Client: The target is a thioredoxin fold domain-containing protein from Ilumatobacteraceae.

Its sequence: MNINTETREKRNLFARTRADAATTSPTVEPVIELDDDSFPTAITGCITIVDFWAPWCGPCKTLHPMFDKLADKHGTHPKLQFARVNVDTSPSAAEAFNIQSIPTLVVLNQSGQELDREVGLPGKRRLQRLARNARHTLSKGERQ

The starting antibody Fv, with heavy (HC) and light (LC) chains each numbered sequentially: VH: EVQLQESGTELVKPGASVKISCKASGYTFTRATMHWVKQRPEQGLEWIGYIYLRTLLTKYNEKFKVKATLTADQSSSTAYMQLNSLTSEDSAVYFCKRRDLSEEDTEYWGQGTTLTVSS VL: DIELTQSPSSLSASLGGKVTITCKASQDIFSGLGWYQHKPGKGPRLLIHYTSQLQPGIPSRFRGSGSGRDYSFSISNLEGGDIATYYCLQIKFGYTFGGGTKLEIK

Predicted starting complex, target first:
Amino acid sequence: MNINTETREKRNLFARTRADAATTSPTVEPVIELDDDSFPTAITGCITIVDFWAPWCGPCKTLHPMFDKLADKHGTHPKLQFARVNVDTSPSAAEAFNIQSIPTLVVLNQSGQELDREVGLPGKRRLQRLARNARHTLSKGERQ
Amino acid sequence: EVQLQESGTELVKPGASVKISCKASGYTFTRATMHWVKQRPEQGLEWIGYIYLRTLLTKYNEKFKVKATLTADQSSSTAYMQLNSLTSEDSAVYFCKRRDLSEEDTEYWGQGTTLTVSS
Amino acid sequence: DIELTQSPSSLSASLGGKVTITCKASQDIFSGLGWYQHKPGKGPRLLIHYTSQLQPGIPSRFRGSGSGRDYSFSISNLEGGDIATYYCLQIKFGYTFGGGTKLEIK
Repeated sequence: MNINTETREKRNLFARTRADAATTSPTVEPVIELDDDSFPTAITGCITIVDFWAPWCGPCKTLHPMFDKLADKHGTHPKLQFARVNVDTSPSAAEAFNIQSIPTLVVLNQSGQELDREVGLPGKRRLQRLARNARHTLSKGERQ
Repeated sequence: EVQLQESGTELVKPGASVKISCKASGYTFTRATMHWVKQRPEQGLEWIGYIYLRTLLTKYNEKFKVKATLTADQSSSTAYMQLNSLTSEDSAVYFCKRRDLSEEDTEYWGQGTTLTVSS
Repeated sequence: DIELTQSPSSLSASLGGKVTITCKASQDIFSGLGWYQHKPGKGPRLLIHYTSQLQPGIPSRFRGSGSGRDYSFSISNLEGGDIATYYCLQIKFGYTFGGGTKLEIK
């Protein structure tokens, strides 16, 4: 049983924590910050929607609050997680997913296979559809 | 244009350590990874690890995690690989490779450093 | 760990001909595979990135294709300058080279 308590200042930033962390944390930003070391382990076991970005990318900054809201709305599902990868500091993750421009959103299944991607700044309806499709995929797998 | 110059051929005794350098010249961007690759005739190419030049973060192939230590001096655009506790298995040619995270997604290779471990 | 089985380990072909080299991964690597040329005395050279993306300056007679676990690389209109050892590299789950293919031209 994982306990997601008020941890002191997020010292470890969750690098190895699975996406089934409790959503009742005092923090309402359930987006996991990943890097090249934490990324391979963190994306297994859950469907992960990943926001690839960089600090110098204006459209990425526009996307951030929209993505945060999406994660807040859907982050209660134990097998669905939301993550963010800074391509400027995590080059191997960016290379592994052939990220050629940012922002790019990538939806990964529980084994790390890409299910969908959105290149560029998506509209609100497209973001919501990505999350709904991920939840539908999880429900479908549950029914066999 | 970026060019990579590796340190010269090394002949060392078993049990010693060696530090191989890879210096970039020309235009250099810190948003780049410097990778190291081992080449032996019967083993082909093996990836050792990289160091990200902007943050100095490292990532290693588990096989080399104890054997190799990757460092860099950002001010001189030089990356280093130290190999410890040398054995004959470490005799190989070692290449550095720079991969820039620019829009062009380009990469550059050094000429190789030949290491011979012999009594 | 991902294993890459590259075939054949050596090839001999005629000028102007065509060769094909294959690389099979131990699991799906989702097109995250590139092809390198390595000549003695020089560093390796990236020819093709991400299965089929030809690098700048590389002639179109070099081609890559494939998906899943199975990838192919071909060289058409072989020239003497193509004498080299060729390697596949997967970059999806860490970094793994194939065993190499030594190409000779008669």

Consultant: The structures and effects I describe are computed predictions, plausible but unconfirmed by measurement.

Client: Is binding better after HC R54S and HC K59L, or not?

Consultant: Not. It's predicted to be far worse. HC Arg54, in CDR-H2, forms a salt bridge with Asp88 on a target loop, while HC Lys59 only grazes target Asp37 and Ser92. The variant has no reliable modelled pose. Serine is short and uncharged, so the missing salt bridge is a reasonable suspect, but both changes remove a positive charge near a target aspartate.

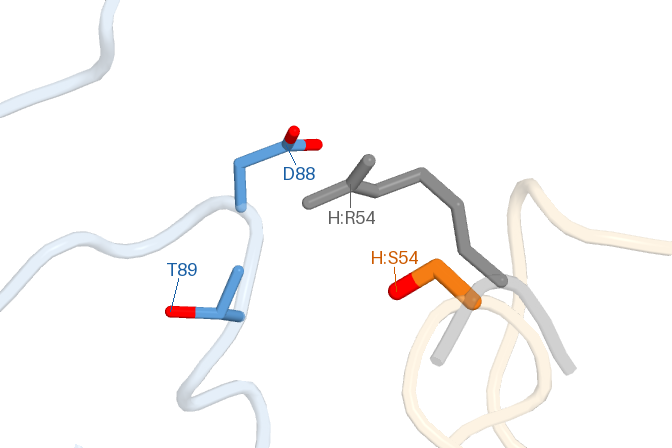
HC R54S near target Asp88 and Thr89, with the variant overlaid on the earlier pose, the old side chain gray, the new one orange and target residues blue. These views use one predicted model apiece and draw its polar contacts as dashes; a bond that most other predictions lack is treated as absent in the text.

Client: How would you describe the impact of LC Y50V with LC Y95W on binding?

Consultant: Negative, most likely, so the starting design stays. LC Tyr50, in CDR-L2, hydrogen-bonds to the backbone of target Ala96 and rests against Asn98. LC Tyr95, in CDR-L3, lies against target Ser92 and Glu95 and hydrogen-bonds to that glutamate. Valine lacks tyrosine's reach, tryptophan is bulkier, and neither has a hydroxyl. Either change could be responsible, and the variant's pose is too uncertain to say more.

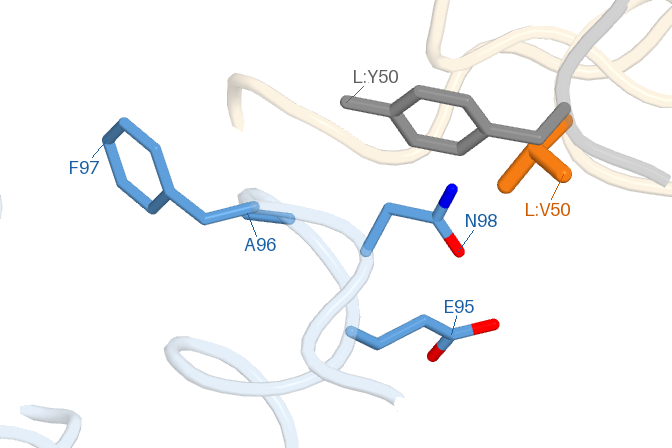
LC Y50V beside target Glu95, Ala96, Phe97 and Asn98, with the variant overlaid on the earlier pose.

Client: Would LC S31T and LC G94S disrupt binding to the target?

Consultant: No, they're predicted to enhance it, and this becomes the best design so far. Neither position, in CDR-L1 and CDR-L3 respectively, touches the target consistently before or after, so contacts don't explain the gain. Threonine's branching and the replacement of a flexible glycine might steady the loops, but that is conjecture.

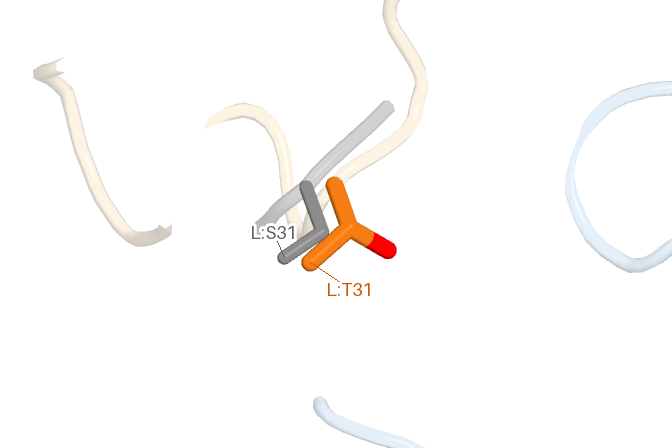
LC S31T, with the old binder overlaid on the new pose and no target residue near enough to draw.

Client: Is the version with HC D105N and LC I29V a better binder than the best design so far?

Consultant: Yes, it's the better binder in the predictions, and both changes carry forward. HC position 105, in CDR-H3, only brushes target Gln100 as either residue, and LC position 29 has no lasting contact. Elsewhere, HC Thr33 loses touch with target Pro91, HC Tyr50 with Asp36, and LC Ile91 with Glu95. Removing a negative charge might suit this acidic part of the target, but the contacts themselves offer no explanation.

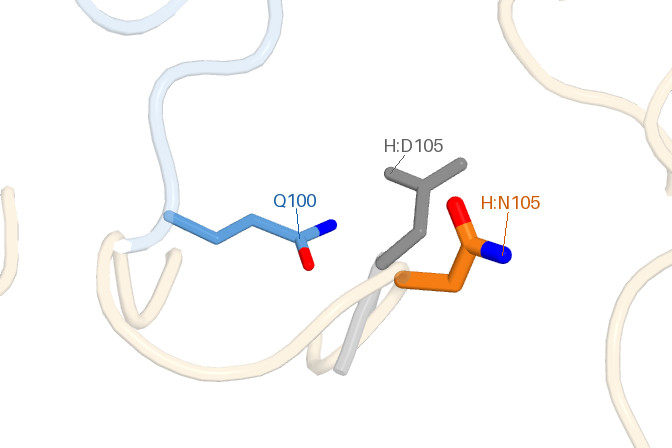
HC D105N near target Gln100.

Client: Estimate whether HC R54L with LC F93I improves, impairs or maintains binding.

Consultant: It likely impairs it, severely. In the best design so far, HC Arg54 leans on target Trp56 as well as pairing with Asp88. LC Phe93, in CDR-L3, sits against a hydrophobic patch spanning two target helices: Phe39, Pro40, Ala93, Ala96 and Phe97. No dependable pose emerges for the variant. Leucine cannot form the salt bridge, and branched isoleucine may fit the patch less well than a flat ring. Replacing HC Arg54 has again gone badly, though again alongside another change.

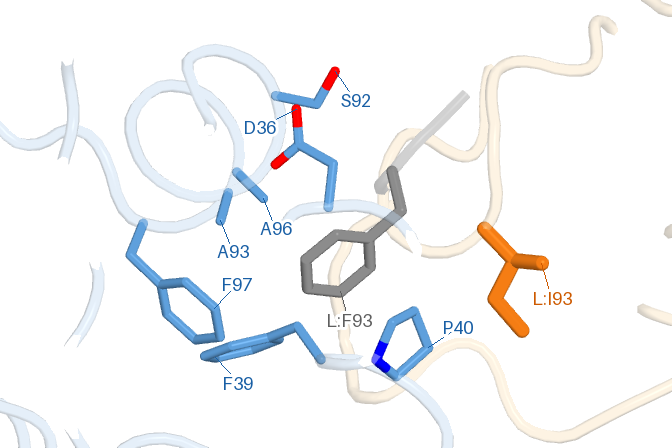
LC F93I among target Asp36, Phe39, Pro40, Ser92, Ala93, Ala96 and Phe97.

Client: Is binding better after LC Y95D alone, or not?

Consultant: Not. The prediction is far worse. LC Tyr95 supplies both a ring against target Glu95 and a hydrogen bond to it, and with aspartate the complex has no trustworthy pose. Aspartate is much shorter, ordinarily cannot donate that bond, and would bring a negative charge toward the glutamate.

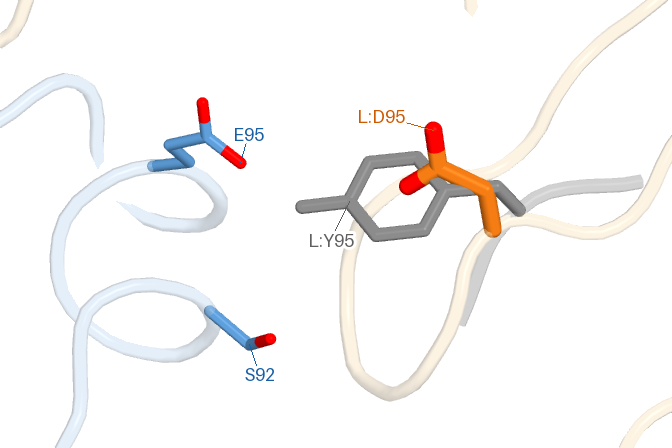
LC Y95D near target Ser92 and Glu95.

Client: And how would you describe the impact of LC Y95N?

Consultant: Strongly negative, most likely. LC Asn95 keeps no consistent contact with the target, so the hold on Glu95 from this position is gone. Asparagine is neutral and can donate hydrogen bonds, which suggests that charge repulsion is not the whole story with aspartate. Taking in the earlier tryptophan variant too, I infer that tyrosine's particular shape and reach place its hydroxyl where target Glu95 can use it.

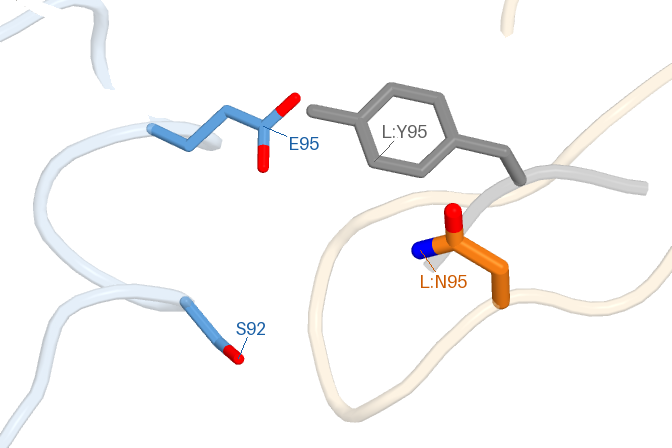
LC Y95N near target Ser92 and Glu95.

Client: Would LC F30S disrupt binding?

Consultant: Yes, binding is predicted to suffer. LC Phe30, in CDR-L1, covers the target loop of Ser111, Gly112 and Gln113, whereas serine merely skims the latter two. HC Arg54 also loses contact with target Trp56. HC Thr33 regains target Pro91 and LC Ile91 regains Glu95, but that apparently doesn't compensate. A broad ring probably buries surface here that a small polar side chain leaves exposed.

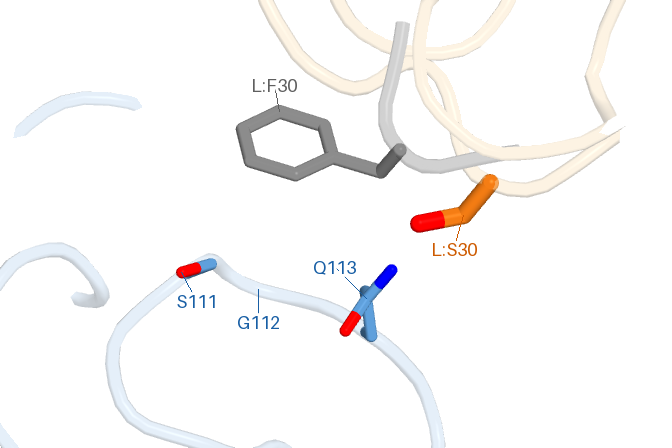
LC F30S beside target Ser111, Gly112 and Gln113.

Client: Does the version with HC Y52F and HC L101A bind better than the best design so far?

Consultant: No, it's expected to be a far poorer binder. At HC position 52, in CDR-H2, phenylalanine still lies against target Asp88 and Pro91, but without the hydroxyl it loses the hydrogen bond to Asp88. In CDR-H3, HC Leu101 rests against target Glu95, while alanine only grazes Ile99. LC Tyr50 also loses a hydrogen bond to target Asn98, and LC Phe93 its contact with Phe97, although HC Thr33 and HC Tyr50 recover contacts. Each change removes an interaction, so I can't apportion the damage.

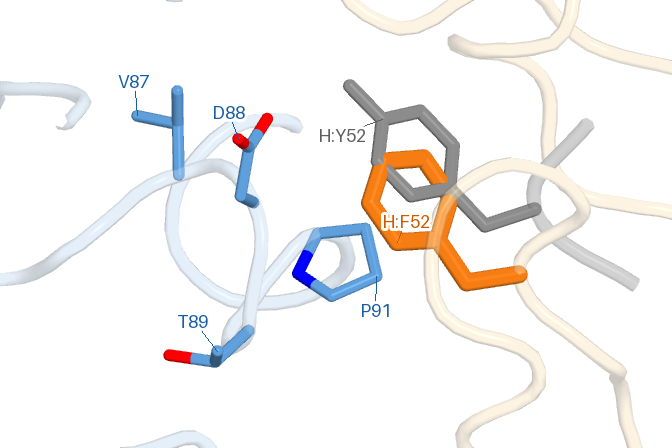
HC Y52F beside target Val87, Asp88, Thr89 and Pro91.

Client: Estimate whether HC T33L improves, impairs or maintains binding.

Consultant: It likely improves it, making this the best design so far. HC Thr33, in CDR-H1, hardly reaches target Pro91. Leucine nestles against both Pro91 and Glu95, neighbours on one face of a target helix. LC Ile91 also regains contact with target Glu95, while LC Tyr50 gives up its hydrogen bond to Asn98. This change stands alone, so it earns the credit. The longer nonpolar side chain probably fills space beside the proline ring and the glutamate's carbon stem.

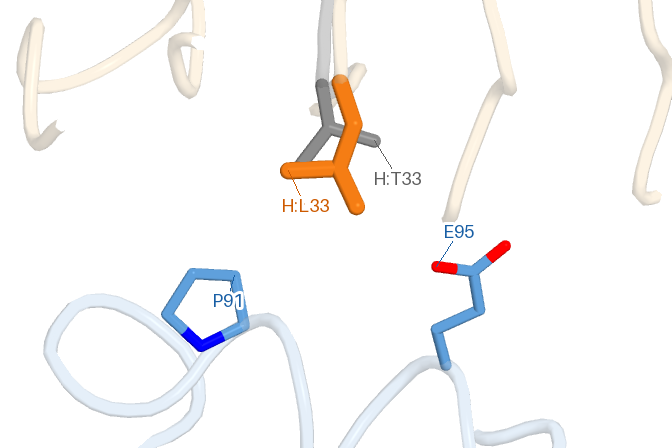
HC T33L beside target Pro91 and Glu95.

Client: Is binding better after HC Y50W and LC Q53G, or not?

Consultant: Not. It comes out far worse in the predictions. HC Tyr50, in CDR-H2, rests on target Pro91 and hydrogen-bonds to Ser92; tryptophan keeps only the proline contact. LC Gln53 lightly touches target Asn98, and glycine loses even that. The pose shifts, separating HC Leu101 from target Glu95 and LC Phe30 from Ser111 and Gly112. New contacts appear, including a salt bridge from HC Lys59 to target Asp37, without rescuing it. The larger ring may force the shift, though the glycine could contribute.

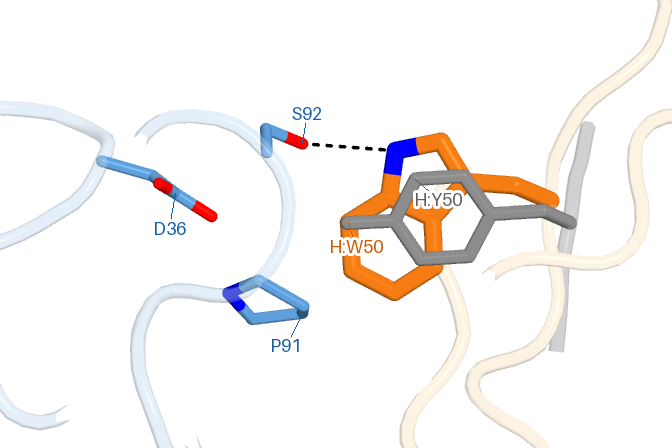
HC Y50W near target Asp36, Pro91 and Ser92.

Client: How would you describe the impact of HC L101Q with LC F30Y?

Consultant: Very negative, most likely. LC Tyr30 keeps its contact with target Ser111 and Gly112, adds Pro40, Ile43 and Thr44, and hydrogen-bonds to the Pro40 backbone. But HC Gln101 gives up leucine's contact with target Glu95 and scarcely reaches Gln100. LC Tyr50 and LC Ile91 also lose their links to Glu95, although HC His35 gains one. I suspect that disturbing the fit around this helix outweighs the gains at the edge, but neither change is isolated.

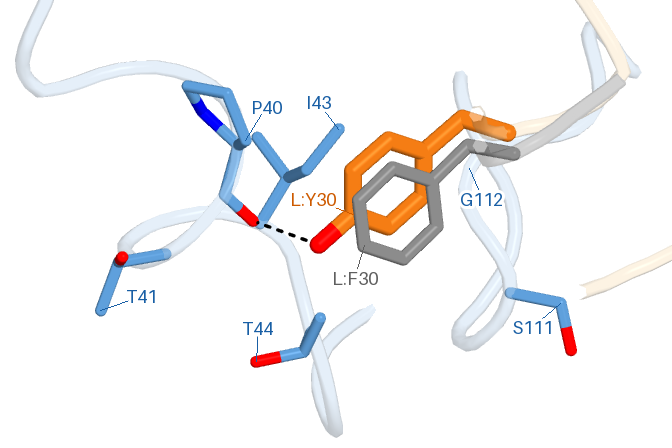
LC F30Y near target Pro40, Ile43, Thr44, Ser111 and Gly112, with the old binder overlaid on the new pose.

Client: Would HC N105Y and LC K92S disrupt binding?

Consultant: No, the prediction is enhanced binding, and this is now the best design so far. HC Asn105 hydrogen-bonds to target Asn98, and tyrosine trades that bond for contact through its bulkier side chain. LC Lys92 hydrogen-bonds to the backbone of target Ala96, while serine has no regular contact. Both positions thus give up a bond, but others form: HC Arg31 to the backbone of target Ile99 and Gln100, and HC His35 to Glu95. The gain may come from the heavy chain settling more closely, with the credit belonging to either change or both.

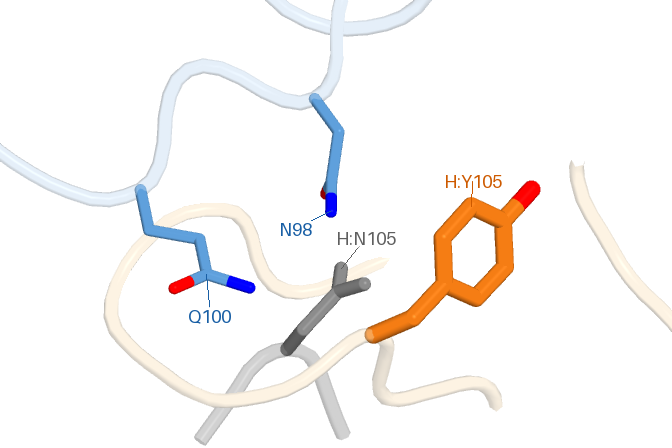
HC N105Y beside target Asn98 and Gln100.

Client: Is the version with HC E103Q and LC F93L a better binder than the best design so far?

Consultant: No, they're predicted to be on par, and neither change is kept. HC position 103 stays at the fringe, near target Gln100. LC Leu93 retains phenylalanine's contacts with target Phe39, Pro40, Ser92 and Ala93, but lets go of Asp36, Ala96 and Phe97. LC Phe30 picks up target Phe97, and HC Leu101 loses Ala94. Leucine seems to cover enough of the hydrophobic patch, at least in this pairing. The earlier isoleucine came with the loss of HC Arg54, so it doesn't show that a ring is essential.

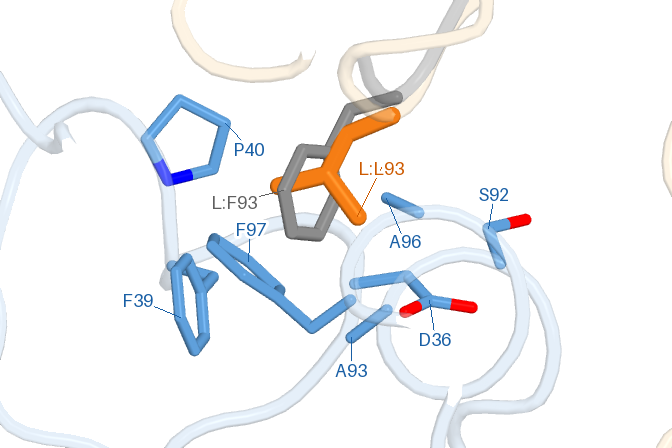
LC F93L among target Asp36, Phe39, Pro40, Ser92, Ala93, Ala96 and Phe97.

Client: Estimate whether HC L101Y improves, impairs or maintains binding.

Consultant: It likely impairs it, and by a lot. HC Leu101 fits against target Ala94 and Glu95, whereas tyrosine leaves them and only brushes Ile99 and Gln100. HC Arg31 loses its bond to the target Ile99 backbone, HC Tyr50 its bond to the Ser92 backbone, and HC Arg54 its close packing with Asp88. Here the position is changed alone. Along with the alanine and glutamine variants, it suggests a snug site suited to a medium-sized nonpolar side chain.

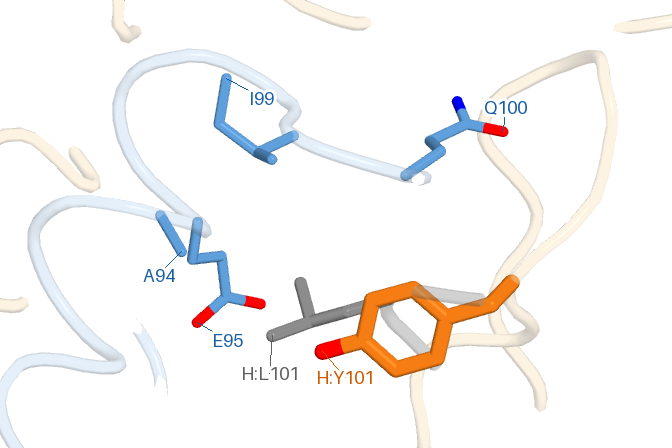
HC L101Y near target Ala94, Glu95, Ile99 and Gln100.

Client: Which design is best overall?

Consultant: The one reached with HC N105Y and LC K92S. Relative to the start, it carries HC T33L and D105Y, plus LC I29V, S31T, K92S and G94S. It is predicted to bind far better, with a confidently modelled interface.

Its sequence: VH: EVQLQESGTELVKPGASVKISCKASGYTFTRALMHWVKQRPEQGLEWIGYIYLRTLLTKYNEKFKVKATLTADQSSSTAYMQLNSLTSEDSAVYFCKRRDLSEEYTEYWGQGTTLTVSS VL: DIELTQSPSSLSASLGGKVTITCKASQDVFTGLGWYQHKPGKGPRLLIHYTSQLQPGIPSRFRGSGSGRDYSFSISNLEGGDIATYYCLQISFSYTFGGGTKLEIK

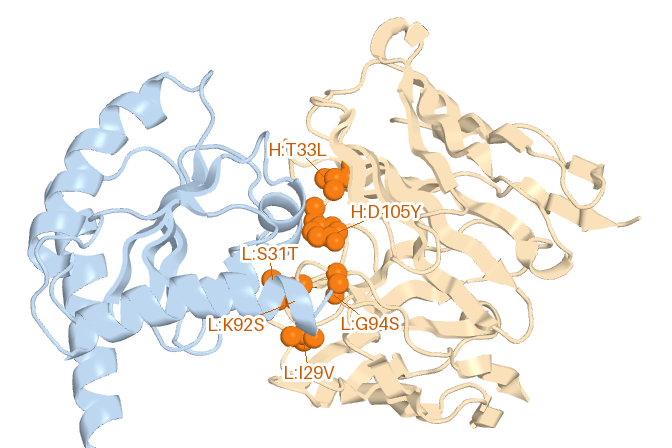
The whole final complex, with the target pale blue, the binder pale orange and side chains that differ from the start as orange spheres.

Client: What does this target want from a binder?

Consultant: The predictions favor a close fit around the target helix from Pro91 to Phe97, especially Glu95. Single changes give the firmest evidence: leucines at HC 33 and HC 101 against that helix, tyrosine at LC 95 to hydrogen-bond with Glu95, and phenylalanine rather than serine at LC 30 to cover the target's Ser111–Gly112 loop.

Less certainly, since the evidence comes from paired changes, they favor HC Arg54 and HC Tyr52 for charge and hydrogen bonding at target Asp88, HC Tyr50 at Ser92, and LC Tyr50 and HC Tyr105 beside Asn98. LC 93 suits a sizeable hydrophobic residue, phenylalanine or perhaps leucine, against target Phe39 and Pro40.

They argue against short polar residues at LC 30 or LC 95, removing the charge or hydroxyl that meets target Asp88, and putting a tiny, polar or bulky aromatic residue at HC 101. Extra contacts at the edge are not expected to help much if the fit along the central helix loosens.